Student: What surface of the target does this nanobody cover?

Tutor: A mostly helical patch, with neighbouring loops and strand, on an AMP-binding enzyme from Nocardia.

Student: Here is the target: DFQVKFRGQRIELGEIEAALLALPMVSQAVALVTGSALGDQLVAYAVPTPGNEIDPEWLRATLAETLPAYMVPAIVVALDAFPL

And the starting binder, numbered sequentially rather than by an antibody scheme: QVQLQESGGGLVQAGGSLRLSCAASGYPISTYIMGWYRQAPGKEREFVAAISIGGLPAYADSVKGRFTISRDNAKNTVYLQMNSLKPEDTAVYYCAALRIGREIVLYWGQGTQVTVSS

Tutor: All structures and binding effects here are computed, and confirming them would take experiments. Each step edits the baseline, the best design so far.

Student: Which way does affinity shift with binder Ala50 to Ser, Gly54 to Glu and Leu56 to Thr in CDR2, plus Leu98 to Phe in CDR3?

Tutor: Sharply downward, in the prediction, so the baseline stays. Originally, Ala50 rests against target Trp58, the backbones of Gly54 and Leu56 hydrogen-bond to target Glu65 and Trp58 respectively, and Leu98 meets target Ala22 and Leu23. The variant has no reliable pose, and no single edit can be blamed.

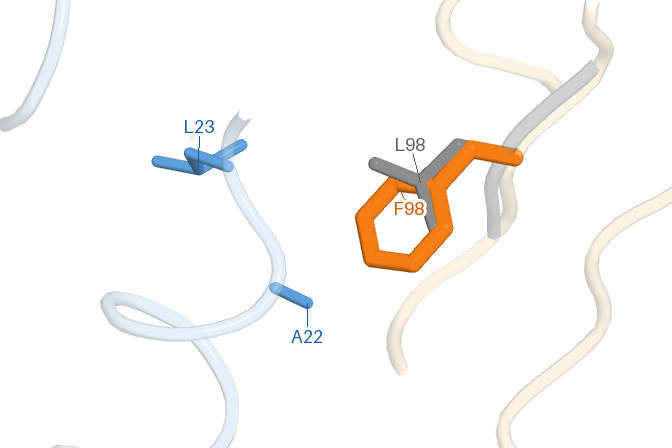
Leu98 to Phe, overlaid on the earlier pose, with the old side chain gray, the new orange, and target Ala22 and Leu23 blue. These views use one predicted model apiece and draw its polar contacts as dashes; the text goes by what most predictions agree on, which may be fewer bonds.

Student: Is binder Leu98 to Ala neutral?

Tutor: No, it's predicted to be detrimental and is dropped. Alanine probably cannot cover target Ala22 and Leu23 as leucine does, though the variant's placement is uncertain.

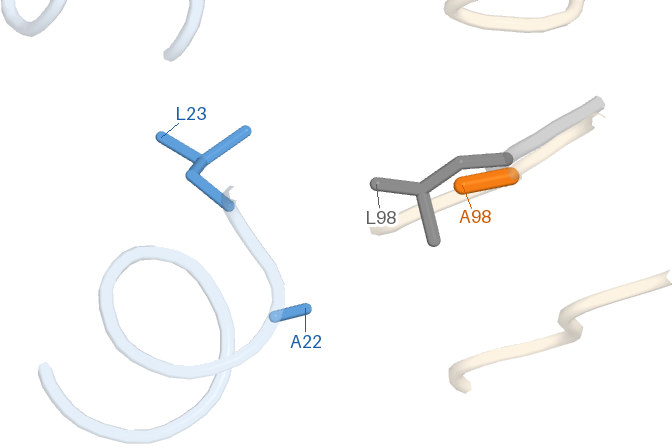
Leu98 to Ala, beside target Ala22 and Leu23.

Student: I'm considering ordering binder Ile33 to Tyr, in CDR1. Better or worse?

Tutor: Far worse in predicted binding, so isoleucine stays. It sits against target Thr62, where an aromatic ring may be too bulky, but there is no dependable pose to check.

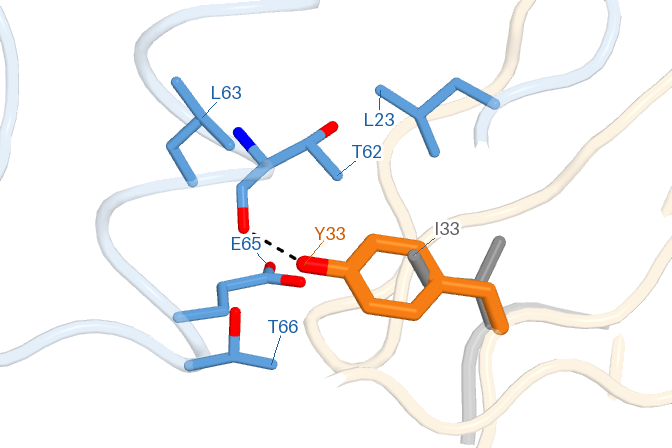
Ile33 to Tyr, near target Thr62, Leu63 and Thr66.

Student: Predict the direction for binder Ala58 to Tyr, in CDR2.

Tutor: Upward; affinity likely rises, and this becomes the baseline. Alanine contacts only target Trp58. Tyrosine also reaches target Met25 and Asp55 and hydrogen-bonds to the backbone of target Glu53. That apparently outweighs two losses: binder Phe47's contact with target Met25, and binder Ser52's hydrogen bond to target Glu65.

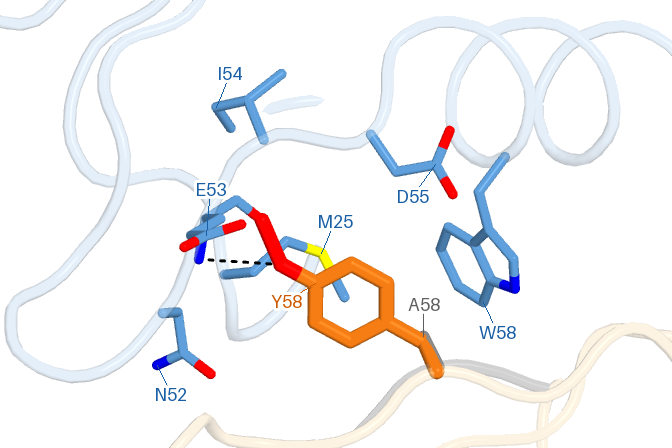
Ala58 to Tyr, among target Met25, Glu53, Asp55 and Trp58.

Student: Does binder Leu98 to Ile leave binding unchanged?

Tutor: No, modelled binding weakens, so it isn't kept. Leucine lies against target Ala22, whereas isoleucine, branching nearer the backbone, only grazes target Ala22 and Pro24. The looser fit may be the cost, even though binder Phe47 and Ser52 regain their lost contacts.

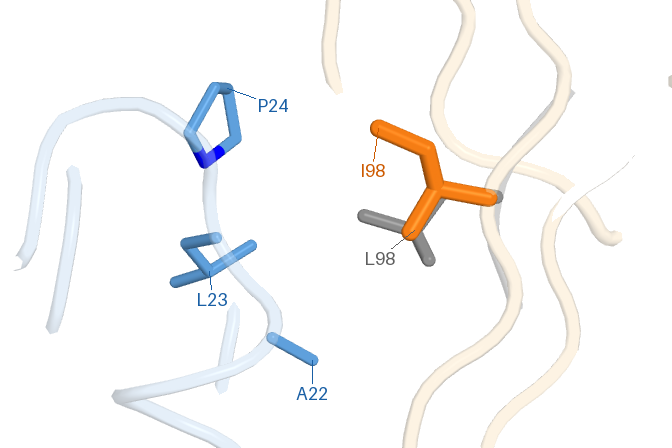
Leu98 to Ile, beside target Ala22, Leu23 and Pro24.

Student: Is the binder better or worse with Ala50 to Val, Tyr58 to Ala, Leu98 to Ile and Ile100 to Ala together?

Tutor: Better; predicted binding improves, and all four enter the baseline. Val50 adds target Pro24 to its contact with target Trp58, Ala58 gives up tyrosine's extra reach, and Ile98 makes only light contact. In CDR3, Ala100 still meets target Ala19 and Leu23, but trades packing against target Thr66 for a backbone hydrogen bond to it. A smaller side chain may let the loop settle closer, though no edit is isolated. Binder Lys64 also loses its salt bridge to target Glu53.

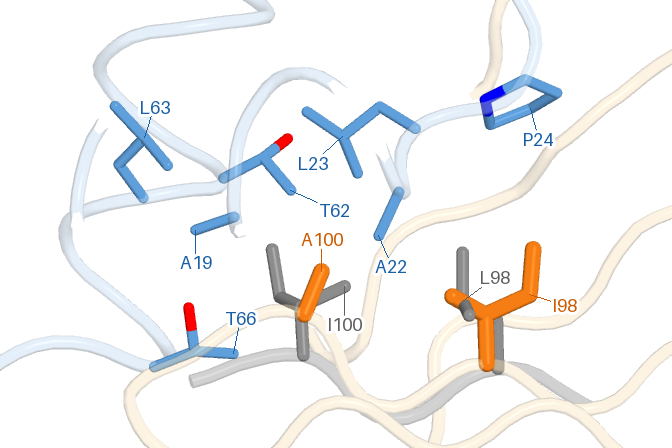
Ile100 to Ala and Leu98 to Ile, with target Ala19, Ala22, Leu23, Pro24 and Thr66.

Student: Where does binder Gly101 to Leu, in CDR3, send affinity?

Tutor: Steeply down, as computed, so glycine stays. Glycine skims target Glu15, Ala19, Thr66 and Leu67. Leucine presses against that Leu67, but binder Ala100 loses target Leu23 and its bond to target Thr66, suggesting that bulk displaces the loop.

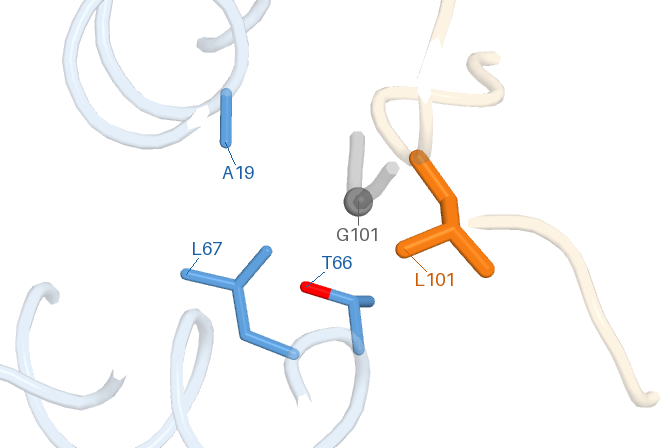
Gly101 to Leu, near target Ala19, Thr66 and Leu67.

Student: Is binder Ala100 to Trp a neutral edit?

Tutor: No, it's predicted to be very detrimental and is discarded. Tryptophan contacts target Ala19, Leu63 and Thr66 but forfeits the backbone hydrogen bond. Binder Ile33 and Ile53 lose packing, and binder Arg102 loses its salt bridge to target Glu15, as though the ring props the interface open.

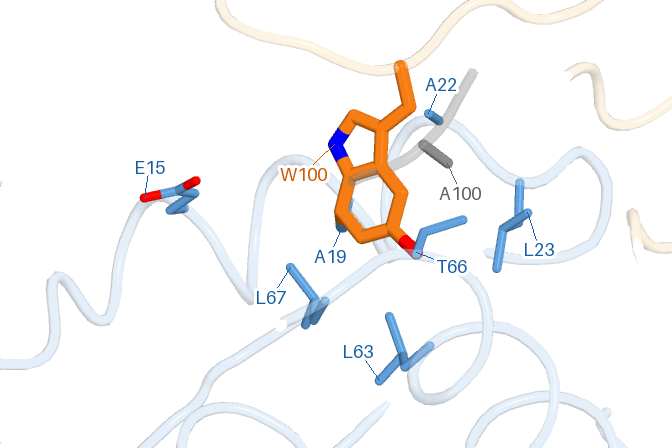
Ala100 to Trp, among target Ala19, Leu23, Leu63 and Thr66.

Student: Would binder Ala100 to Met bind better or worse than the baseline?

Tutor: Worse; expected binding drops, and alanine remains. Methionine reaches target Ala19, Ala22 and Thr66, yet the same backbone bond, packing and salt bridge disappear. Its flexibility may explain why it costs less than tryptophan.

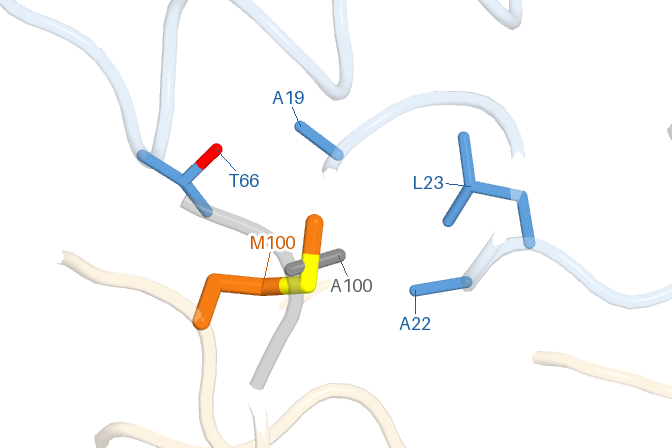
Ala100 to Met, beside target Ala19, Ala22 and Thr66.

Student: Which direction for binder Ile104 to Tyr, in CDR3?

Tutor: Downward; affinity likely falls a long way, so isoleucine stays. It covers target Ala18, Ala19 and Ala22, a nonpolar patch. Tyrosine gains a hydrogen bond to target Thr66 but leaves Ala18, while binder Ala100 loses target Ala19 and Leu23, and binder Ile33 loses target Thr62. The new bond seems poor compensation.

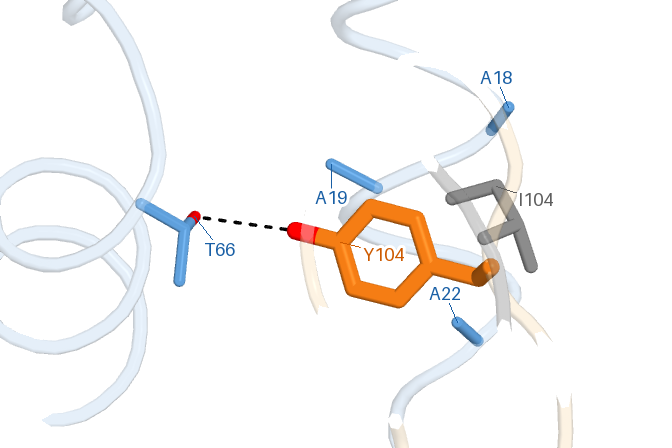
Ile104 to Tyr, with target Ala18, Ala19, Ala22 and Thr66.

Student: Are binder Ser52 to Glu, Ile53 to Val, Leu56 to Phe and Gly101 to Gln neutral together?

Tutor: No, predicted binding is far poorer, and none is kept. In the baseline, Ser52 and the Ile53 backbone hydrogen-bond to target Glu65, the Leu56 backbone bonds to target Trp58, and Gly101 lightly brushes the target. Glutamate might repel Glu65 and glutamine might crowd CDR3, but with combined edits and no trustworthy pose, those are guesses.

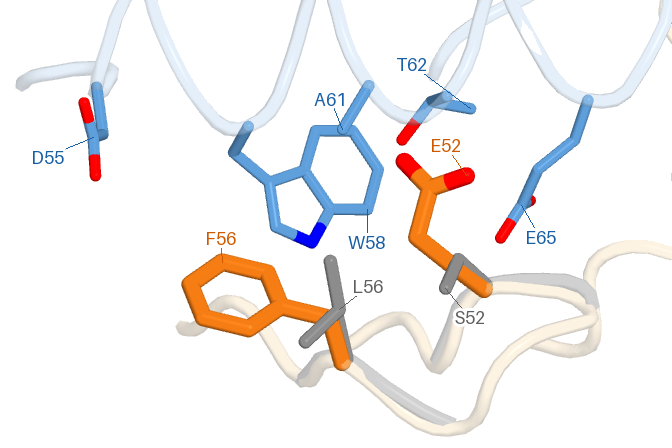
Ser52 to Glu and Leu56 to Phe, overlaid on the earlier pose, near target Trp58, Thr62 and Glu65.

Student: Suppose I order binder Ser52 to Thr, in CDR2. Better or worse?

Tutor: Worse, by prediction, so the baseline holds. Threonine keeps the hydrogen bond to target Glu65 and adds contact with target Trp58, so the contacts don't explain the drop.

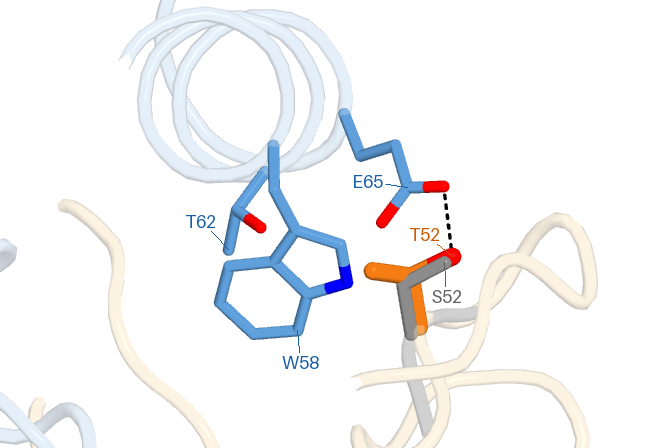
Ser52 to Thr, beside target Trp58, Thr62 and Glu65.

Student: How does affinity move with binder Val50 to Ala?

Tutor: In neither direction; it's likely about unchanged, and valine stays. Both residues contact target Pro24 and Trp58, so valine's extra methyl groups appear dispensable.

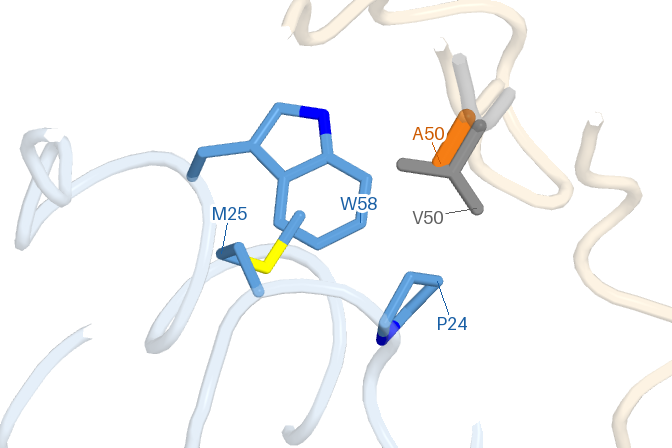
Val50 to Ala, near target Pro24, Met25 and Trp58.

Student: Is binder Ser52 to Asn neutral for binding?

Tutor: No, it's predicted to be beneficial and joins the baseline. Serine bonds only to target Glu65. Asparagine hydrogen-bonds to target Thr62 and Glu65 and nestles against both, plus target Trp58. Its amide reaches farther and can both donate and accept hydrogen bonds, which plausibly suits this helix face.

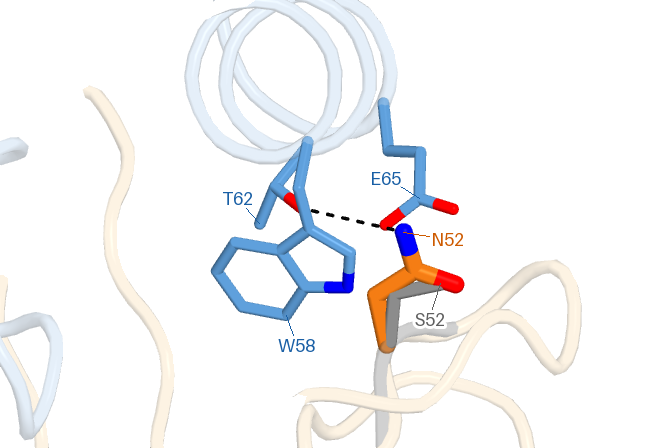
Ser52 to Asn, beside target Trp58, Thr62 and Glu65.

Student: How does binder Asn52 to Lys compare with that baseline?

Tutor: Far worse in the prediction, so asparagine stays. Lysine might seem a partner for target Glu65, but the variant cannot be placed with confidence. Its long chain probably cannot reproduce the amide's compact bridge between target Thr62 and Glu65.

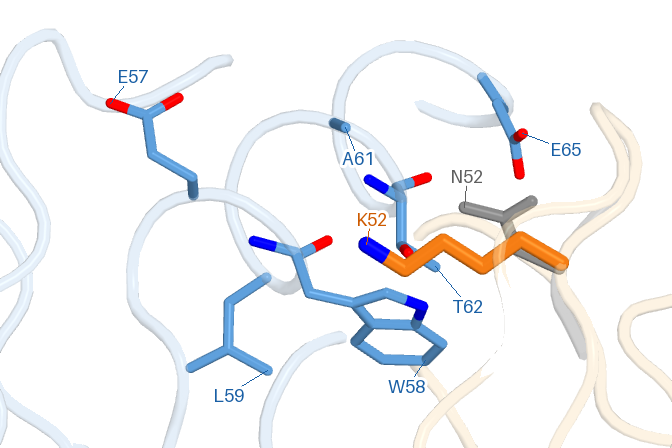
Asn52 to Lys, overlaid on the earlier pose, near target Trp58, Thr62 and Glu65.

Student: Predict the shift for binder Gly101 to Pro.

Tutor: Downward; affinity likely drops greatly, and glycine is retained. Proline turns a glancing contact with target Ala19 into packing and a backbone hydrogen bond, but binder Ala100 again loses target Leu23 and its bond to target Thr66. The loop may need glycine's smallness or backbone freedom.

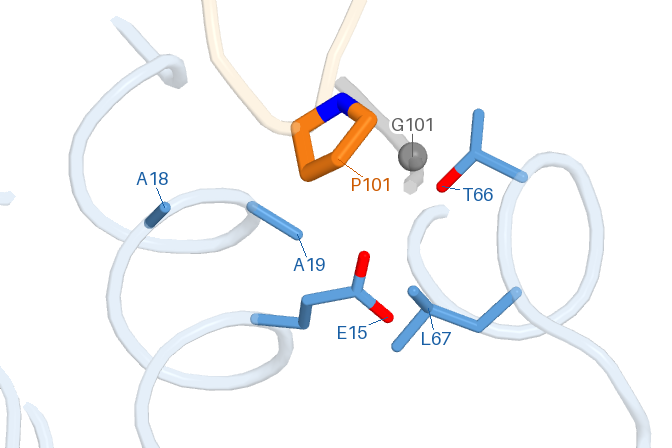
Gly101 to Pro, among target Glu15, Ala19, Thr66 and Leu67.

Student: With Asn52 in the binder, is Ile104 to Tyr neutral?

Tutor: No, it's computed to be detrimental here too and is set aside. Tyrosine keeps target Ala19 and Ala22 but leaves Ala18, and binder Ala100 again loses target Ala19 and Leu23. The ring seems to unsettle its neighbours.

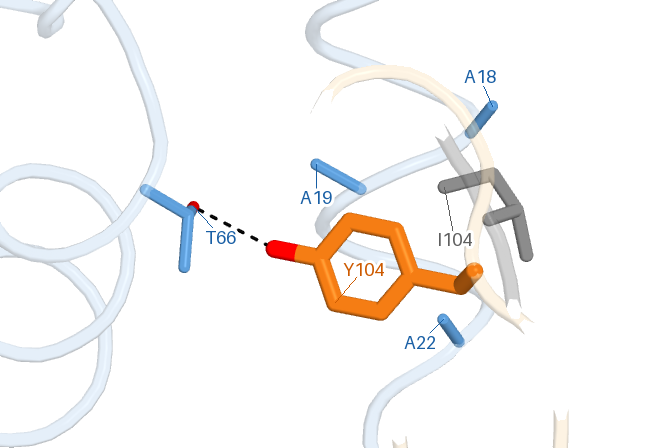
Ile104 to Tyr, with target Ala18, Ala19, Ala22 and Thr66.

Student: Would binder Pro57 to Met, in CDR2, be a better or worse order?

Tutor: Neither; predicted binding is about the same, and proline stays. Both only brush target Trp58, so this side chain probably contributes little.

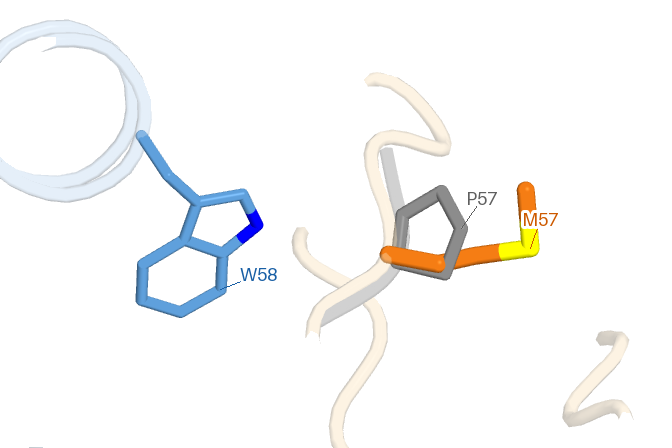
Pro57 to Met, beside target Trp58.

Student: Which design comes out best overall?

Tutor: The one carrying Ala50 to Val, Ser52 to Asn, Leu98 to Ile and Ile100 to Ala. Its interface is confidently modelled, and its predicted binding is far better than the start's: QVQLQESGGGLVQAGGSLRLSCAASGYPISTYIMGWYRQAPGKEREFVAVINIGGLPAYADSVKGRFTISRDNAKNTVYLQMNSLKPEDTAVYYCAAIRAGREIVLYWGQGTQVTVSS

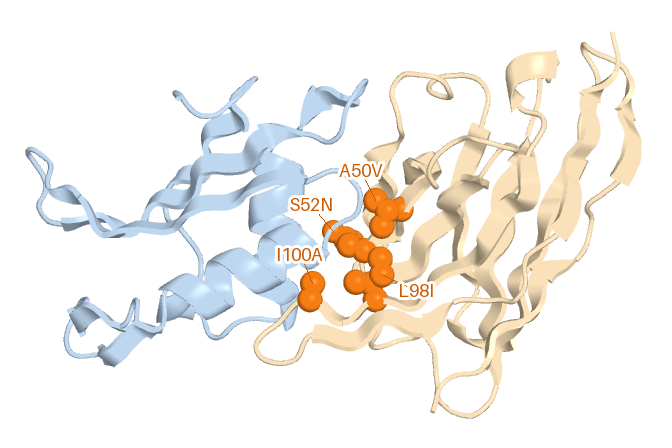
The final complex, with the target pale blue, the binder pale orange, and side chains that differ from the start as orange spheres.

Student: So what does this target want from a binder?

Tutor: In CDR2, the predictions favor asparagine at binder position 52, bridging target Thr62 and Glu65, alongside backbone hydrogen bonds to target Glu65 and Trp58. Binder position 50 takes alanine or valine. Tyrosine at binder position 58 helps in an earlier baseline, though the best design has alanine.

In CDR3, they favor a small Ala100 and Gly101 near target Ala19 and Thr66, aliphatic Ile104 over the target's alanines, and Arg102 paired with target Glu15. Position 98 carries a medium-sized aliphatic residue, though isoleucine alone fares worse than leucine. Binder Ile33 rests on target Thr62, and framework Tyr37 and Phe47 cover target Pro24.

They disfavor tyrosine at binder positions 33 and 104, threonine or lysine at 52, alanine at 98, bulk at 100, and leucine or proline at 101. A new contact often seems to cost more than it gains when it displaces its neighbours.